The target is an ArsR family transcriptional regulator from Clostridium perfringens: MPKVICCESKDNILEIAIKDKYLSLKSLGLLFKLVNNENSITNRRKLKLETLDGDTSLASAFKELQKLGYLKVERNVIEQKGKIESFYKLGIFEI

The starting binder is a nanobody, numbered sequentially rather than by an antibody scheme: DVQLQASGGGSVQAGGSLRLSCVASQNLDDFSRTGWYRQVPGSQRERVALINEDPQLYAGSVEGRFTISRDNAKNSIYLQMNNLKPEDSAVYYCRASGPGSYWGQGTQVTVSS

Here is the predicted structure of the unmutated complex.
Amino acid sequence: MPKVICCESKDNILEIAIKDKYLSLKSLGLLFKLVNNENSITNRRKLKLETLDGDTSLASAFKELQKLGYLKVERNVIEQKGKIESFYKLGIFEI
Amino acid sequence: DVQLQASGGGSVQAGGSLRLSCVASQNLDDFSRTGWYRQVPGSQRERVALINEDPQLYAGSVEGRFTISRDNAKNSIYLQMNNLKPEDSAVYYCRASGPGSYWGQGTQVTVSS
């Protein structure tokens, strides 16, 4: 399950995102939930329990955050031991 | 296609000022990100400043010295660079992205001691 990491200050991320006209309100809501889960472990199944949004809506919001440079989803295979380390990295990434 | 034209580079002594300009071929509101980047030979391009309606972000090394601004009527973004240091010497590029990724031609800034 991914760990949430903020690569920029939470305030900067949210102040920039709230003014981004290409970011839908559902994606802004997801971003807000994710930045408030910094250093916590979560995934889509756990986040779905915290919203009335369906699977398609939540998946669409995740894709939008990645497309617009607010989210990177990283999976690291640790030395071919079959272990996976996963991250939701939040920030102002290059797009 | 989107075109960006950067200008205003030059040579200046440390402590001096320069103002960079970048003119886009279309409305800057069409992009999620607009701003200035710089590159020293042998290094990756680094983000200097981003702007939308207001300045969004500055690199820590330039905060308080550089000011990014935008004039939508002229489809232009600017970078006012004050108290320049030799470390600021680089090729400066303007960029517009999201959707797409468009770079201006570089303009050289050289700051001598």
């Amino acid at each position: 399950m991914p760990k949430v990491i903020c690569c920029e200050s939470k305030d900067n991320i949210l102040e920039i995102a709230i003014k981004d006209k290409y970011l839908s309100l559902k994606s802004l809501g997801l971003l807000f939930k994710l930045v408030n889960n910094e250093n916590s472990i979560t995934n889509r199944r756990k986040l779905k329990l915290e919203t009335l949004d369906g699977d398609t809506s939540l998946a669409s919001a995740f894709k939008e955050l990645q497309k617009l440079g607010y989210l990177k989803v990283e999976r690291n295979v640790i030395e071919q031991k079959g272990k996976i380390e996963s991250f939701y990295k939040l920030g102002i990434f290059e797009i | 296609d989107v075109q960006l034209q950067a200008s205003g580079g030059g040579s200046v002594q440390a402590g001096g000022s320069l103002r960079l300009s970048c003119v886009a071929s279309q409305n800057l509101d069409d992009f999620s990100r607009t701003g200035w980047y710089r590159q020293v030979p042998g290094s990756q391009r680094e983000r200097v400043a981003l702007i939308n309606e207001d300045p969004q972000l500055y690199a820590g090394s330039v905060e308080g010295r550089f000011t990014i601004s935008r004039d939508n009527a002229k489809n232009s973004i600017y970078l006012q660079m004050n108290n320049l240091k030799p470390e600021d010497s680089a090729v400066y590029y303007c960029r517009a992205s999201g959707p797409g990724s468009y770079w201006g031609q570089g303009t050289q800034v050289t700051v001598s001691s």

The target site mixes hydrophobic residues (Ile16, Leu68, Ile92, Ile95) with charged ones (Glu8, Glu15, Lys19, Asp20, Glu94), spread over helices and loops. All structures and effects on binding described here are computed predictions, not measurements.

The first candidate puts asparagine in place of Pro55, a CDR2 residue with no steady target contact. The replacement is predicted to strengthen binding and becomes the baseline, the design on which further changes are made and judged. Asn55 rests against target Glu15 and hydrogen-bonds to its backbone, probably benefiting from a donor that proline lacks.

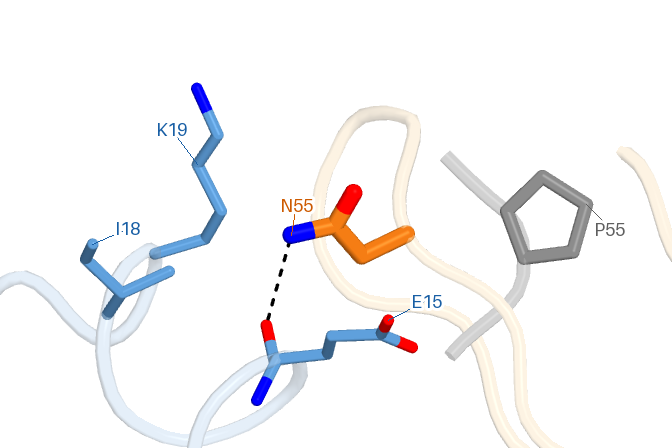
Asparagine (orange) in place of Pro55 (gray, overlaid on the new pose), near target Glu15 and Lys19 (blue). Each close-up shows one of several predicted models, with close polar atoms joined by dashes; the text counts only contacts that most of the models share.

Next come alanine in place of CDR1 Ser32 and valine in place of Asn55, which hydrogen-bond to target Asp20 and the Glu15 backbone respectively. Binding is predicted to weaken. Both new side chains still touch these partners, but neither can hydrogen-bond, a likely cost beside polar groups.

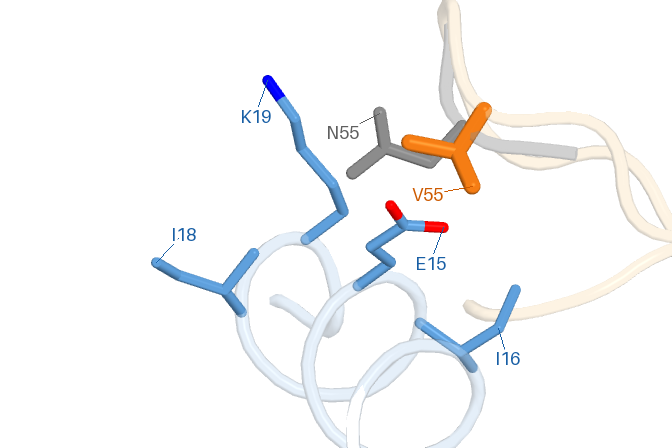
Valine in place of Asn55, near target Glu15 and Lys19.

Tyrosine in place of CDR1 Arg33 is paired with arginine in place of CDR3 Ser97. Arg33 forms a salt bridge with target Asp20 and contacts Leu68, Tyr70 and Ile92; Ser97 touches target Ile95. The pair is predicted to boost binding and is carried forward. Tyr33 lies across target Ile16 and Ile92 while Arg97 takes over the salt bridge, apparently adding hydrophobic contact without leaving the charge unpaired.

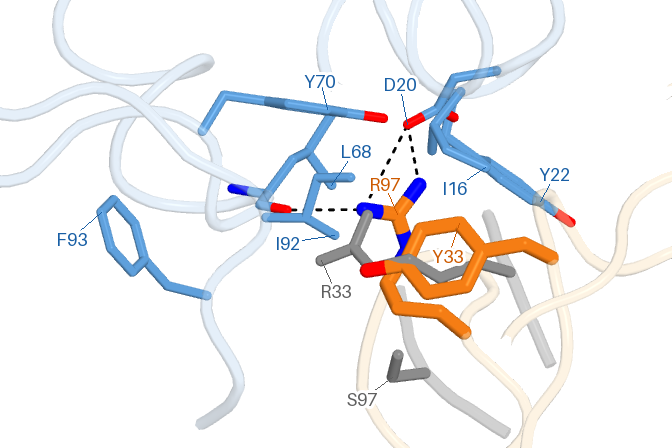
Tyrosine in place of Arg33 and arginine in place of Ser97, near target Ile16, Asp20 and Ile92.

The following candidate has leucine in place of CDR1 Thr34 and, in CDR3, arginine in place of Pro99 and aspartate in place of Gly100. Only Pro99 has a steady partner, target Tyr22. Predicted binding strengthens, and all three enter the baseline. Arg99 keeps that partner, Asp100 grazes target Lys67 and Leu34 makes no lasting contact, so the contacts do not explain the gain.

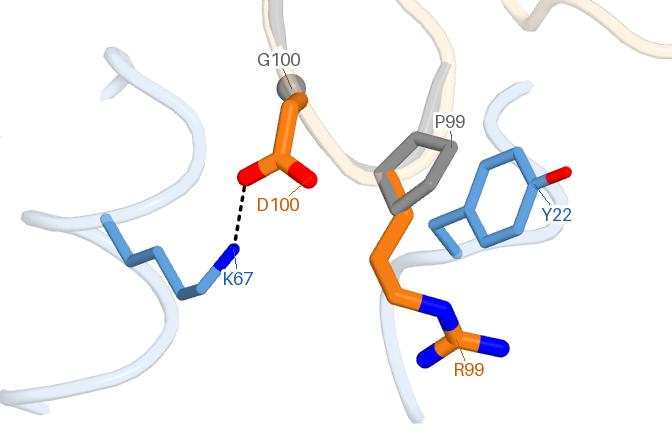
Arginine in place of Pro99 and aspartate in place of Gly100, near target Tyr22 and Lys67.

Histidine in place of Asn52 and phenylalanine in place of Leu57, both in CDR2, accompany isoleucine in place of Arg99. On the target, Asn52 hydrogen-bonds to the Glu15 backbone, Leu57 covers Asn12 and Ile16, and Arg99 meets Tyr22. The combination is predicted to diminish binding sharply. No reliable pose emerges, so crowding by the larger CDR2 side chains is only a conjecture.

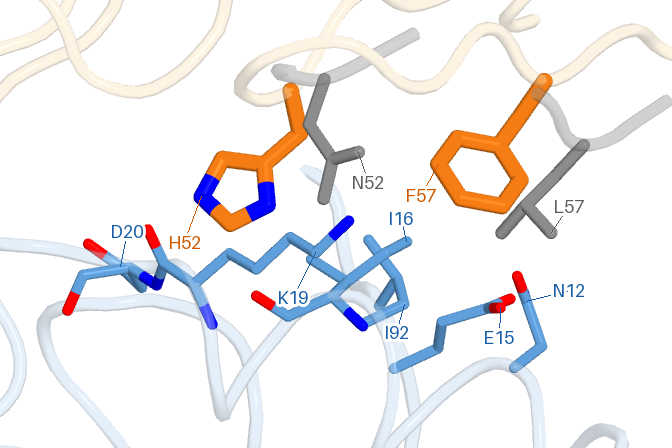
Histidine in place of Asn52 and phenylalanine in place of Leu57, near target Asn12, Glu15 and Ile16.

Another candidate carries arginine in place of Asn52, serine in place of Arg97 and leucine in place of Arg99. The old residues engage target Glu15, Asp20, Leu68 and Tyr22. Much weaker binding is predicted, and the binder's placement is uncertain. Serine cannot preserve the salt bridge to target Asp20, though any of the three replacements may contribute.

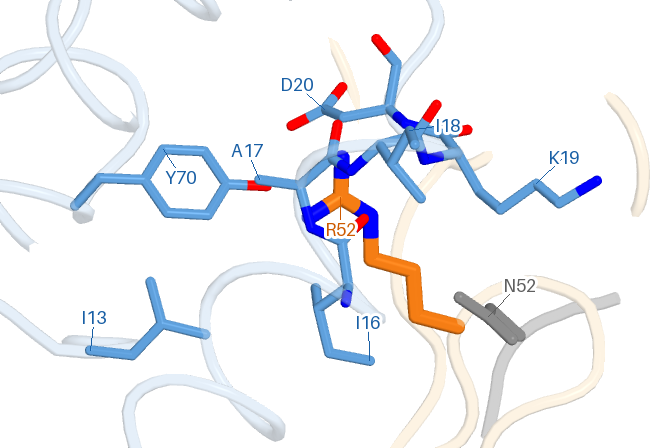
Arginine in place of Asn52, overlaid on the baseline pose near target Ile16, Lys19 and Asp20.

Proline in place of CDR1 Phe31 comes with phenylalanine in place of CDR2 Leu50 and tyrosine in place of Arg99. Phe31 brushes target Lys21, while the others rest on target Ile92 and Tyr22. These changes are predicted to weaken binding greatly. Without a trustworthy pose the cause stays open, although proline might distort CDR1.

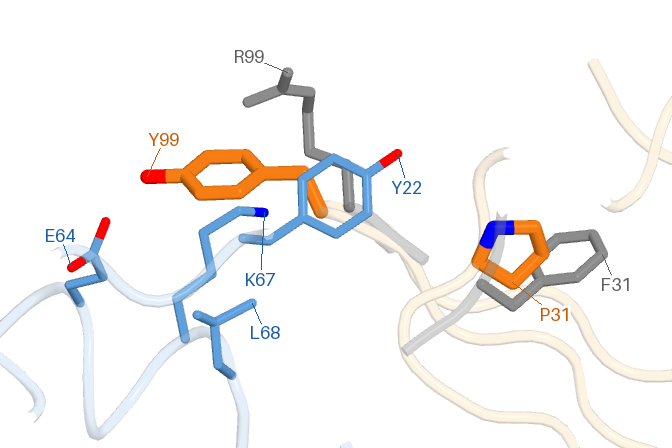
Tyrosine in place of Arg99 and proline in place of Phe31, with target Tyr22, Lys67 and Leu68.

In CDR3, asparagine in place of Gly98 and tyrosine in place of Ser101 enlarge residues that skim target Tyr22 and Ile95. Binding is predicted to diminish. Asn98 now leans on target Tyr22, and Tyr101 contacts target Leu68 and Ile95 and hydrogen-bonds to the backbone at Leu68 and Gly69. These added contacts leave the loss unexplained.

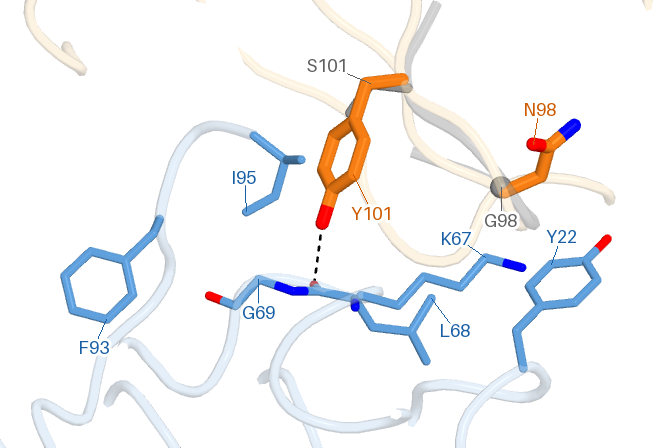
Tyrosine in place of Ser101 and asparagine in place of Gly98, near target Tyr22, Leu68 and Ile95.

The next candidate combines alanine in place of Ser32 with arginine in place of both Tyr33 and Asn52. Their target partners are Asp20, the Ile16 and Ile92 pair, and Glu15, respectively. Predicted binding weakens markedly. Arg33 regains its polar contacts but misses target Ile16, and Ala32 cannot keep serine's hydrogen bond. Arg52 settles against target Ile16 and Lys19, and the lysine loses its salt bridge to binder Asp54, perhaps disturbed by the new positive charge.

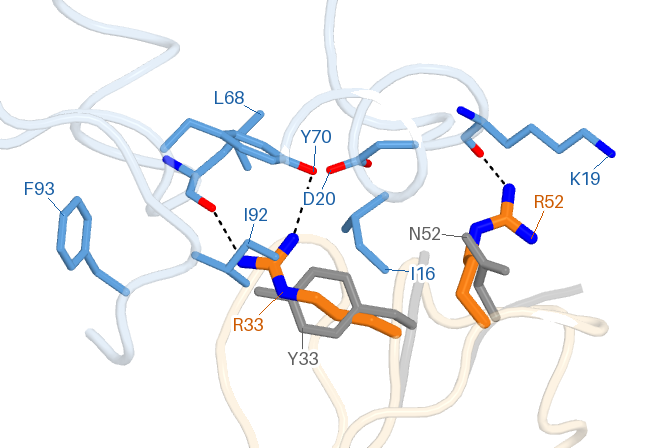
Arginine in place of both Tyr33 and Asn52, near target Ile16, Lys19 and Asp20.

Alanine in place of Ser101 alters a residue in glancing contact with target Ile95. Predicted binding is essentially unchanged, and the baseline stands. Ala101 has no steady partner, suggesting that the hydroxyl contributes little.

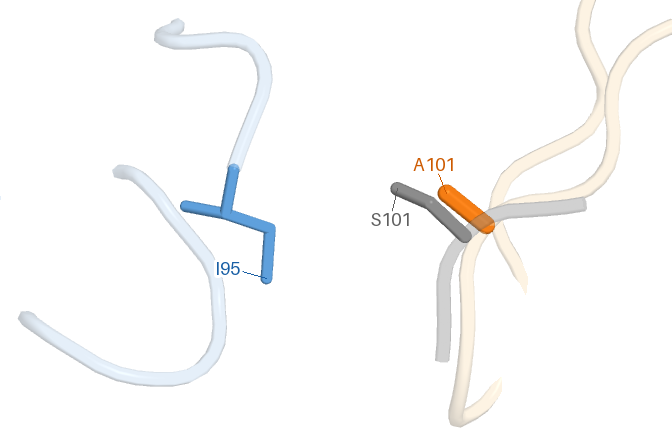
Alanine in place of Ser101, near target Ile95.

Glutamate in place of Asp29 and tyrosine in place of Asp30 join tryptophan in place of Asp100. The two CDR1 residues hydrogen-bond through their backbones to target Lys21 and Tyr22, while Asp100 just reaches target Lys67. Binding is predicted to stay about level, and none is retained. The same contacts persist, plausibly because backbone bonds need no particular side chain and position 100 is peripheral.

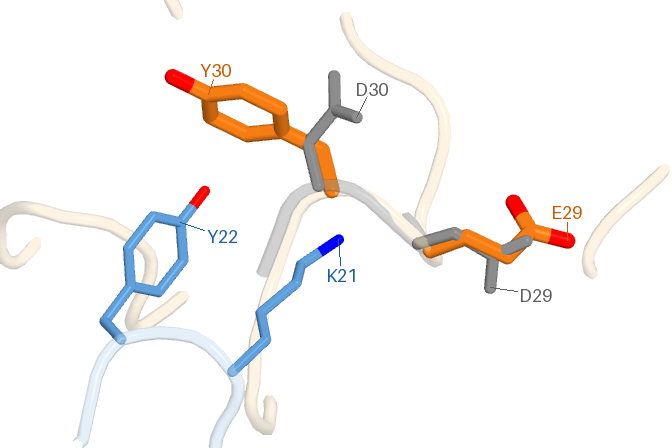
Tyrosine in place of Asp30 and glutamate in place of Asp29, near target Lys21 and Tyr22.

Asparagine in place of Asp29, the backbone partner of target Lys21, is tried with valine in place of Tyr33, which spans target Ile16 and Ile92. The pair is predicted to diminish binding substantially. Asn29 keeps the backbone bond, but Val33 reaches only target Ile16, making its short side chain the likelier cause.

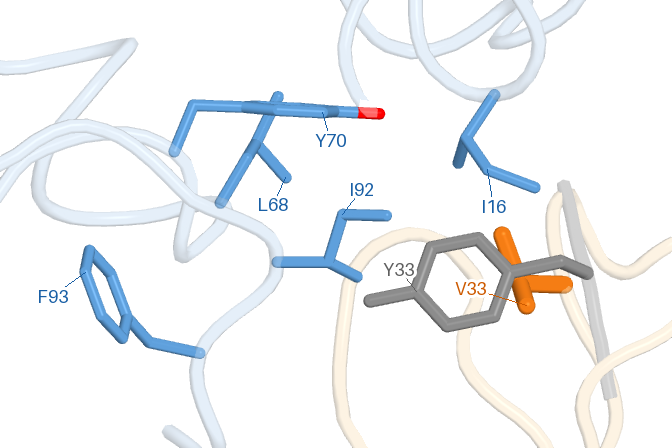
Valine in place of Tyr33, near target Ile16 and Ile92.

Leucine in place of Asn52 removes the amide that bonds to the target's Glu15 backbone. On its own, this is predicted to weaken binding. Leu52 contacts target Ile16 and Lys19, while binder Tyr33 and Leu50 lose touch with target Ile92. The hydrogen bond may therefore help position the surrounding interface.

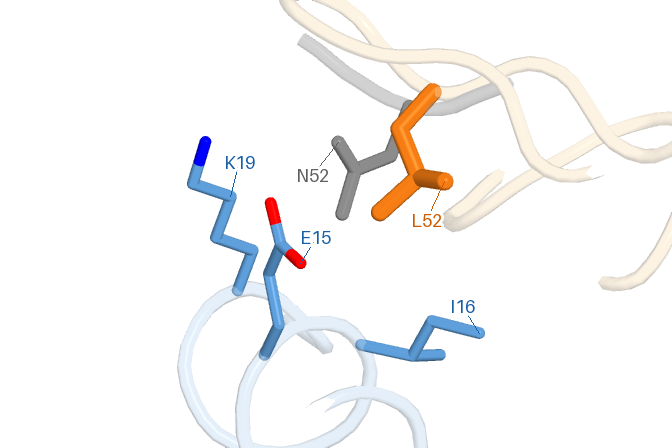
Leucine in place of Asn52, near target Glu15, Ile16 and Lys19.

A further candidate has valine in place of Asp30, asparagine in place of CDR3 Arg95 and alanine in place of Ser101. Asp30 bonds through its backbone to target Tyr22, Arg95 lies against target Glu94, and Ser101 grazes target Ile95. Together they are predicted to boost binding, giving a new baseline. Val30 keeps the backbone bond and Ala101 settles on target Ile95. Asn95 has no steady contact, but binder framework Arg45 now pairs with target Glu94, perhaps because a competing arginine is gone. No single replacement can be credited.

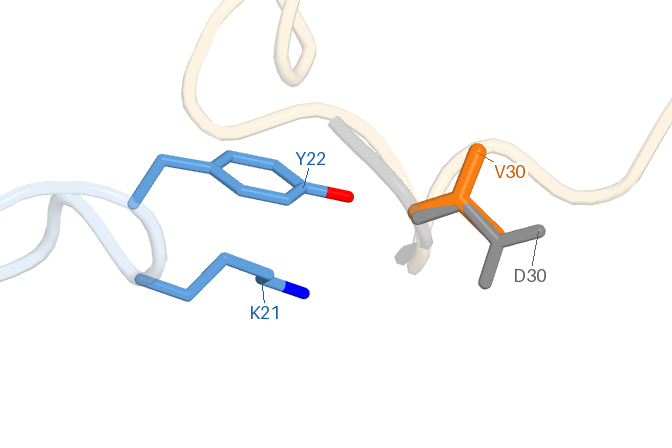
Valine in place of Asp30, near target Lys21 and Tyr22.

Leucine in place of Val30 again varies the backbone partner of target Tyr22. No appreciable change in binding is predicted, so valine stays. The hydrogen bond survives, consistent with a position that works through its main chain.

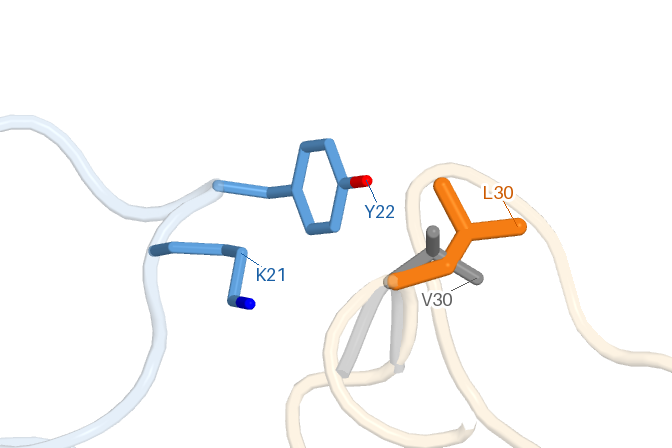
Leucine in place of Val30, near target Lys21 and Tyr22.

Tyrosine in place of Phe31, which skims target Lys21, comes with glutamate in place of Tyr33, which covers target Ile16 and Ile92. Binding is predicted to weaken severely, and no dependable pose is found. A carboxylate would probably be ill suited to a hydrophobic patch near target Asp20, though its effect is not isolated.

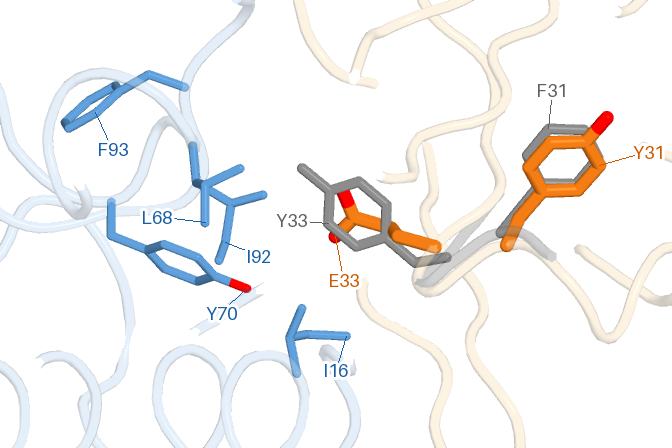
Glutamate in place of Tyr33 and tyrosine in place of Phe31, with target Ile16, Tyr70 and Ile92.

The best design carries Val30, Tyr33, Leu34, Asn55, Asn95, Arg97, Arg99, Asp100 and Ala101, and is predicted to bind far more strongly than the starting nanobody: DVQLQASGGGSVQAGGSLRLSCVASQNLDVFSYLGWYRQVPGSQRERVALINEDNQLYAGSVEGRFTISRDNAKNSIYLQMNNLKPEDSAVYYCNARGRDAYWGQGTQVTVSS

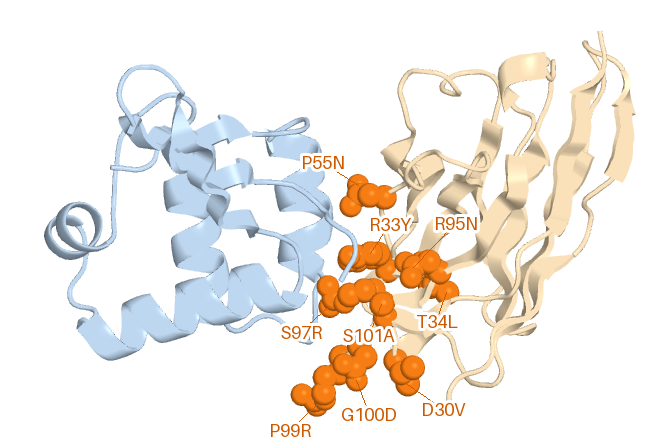
The final complex, with the target pale blue, the binder pale orange and side chains that differ from the start as orange spheres.

Against this target, the predictions favor an aromatic side chain at binder position 33 spanning target Ile16 and Ile92, flanked by binder Leu50 and Leu57. Around that patch they favor matched charges: binder Arg97, Arg45, Arg47 and Asp54 opposite target Asp20, Glu94, Glu8 and Lys19, respectively. Small polar side chains suit binder positions 32, 52 and 55, whereas positions 29 and 30 act through their backbones and tolerate variety. The predictions argue against small or charged residues at 33, against giving up Asn52, and against enlarging 98 and 101 together, even when that adds contacts.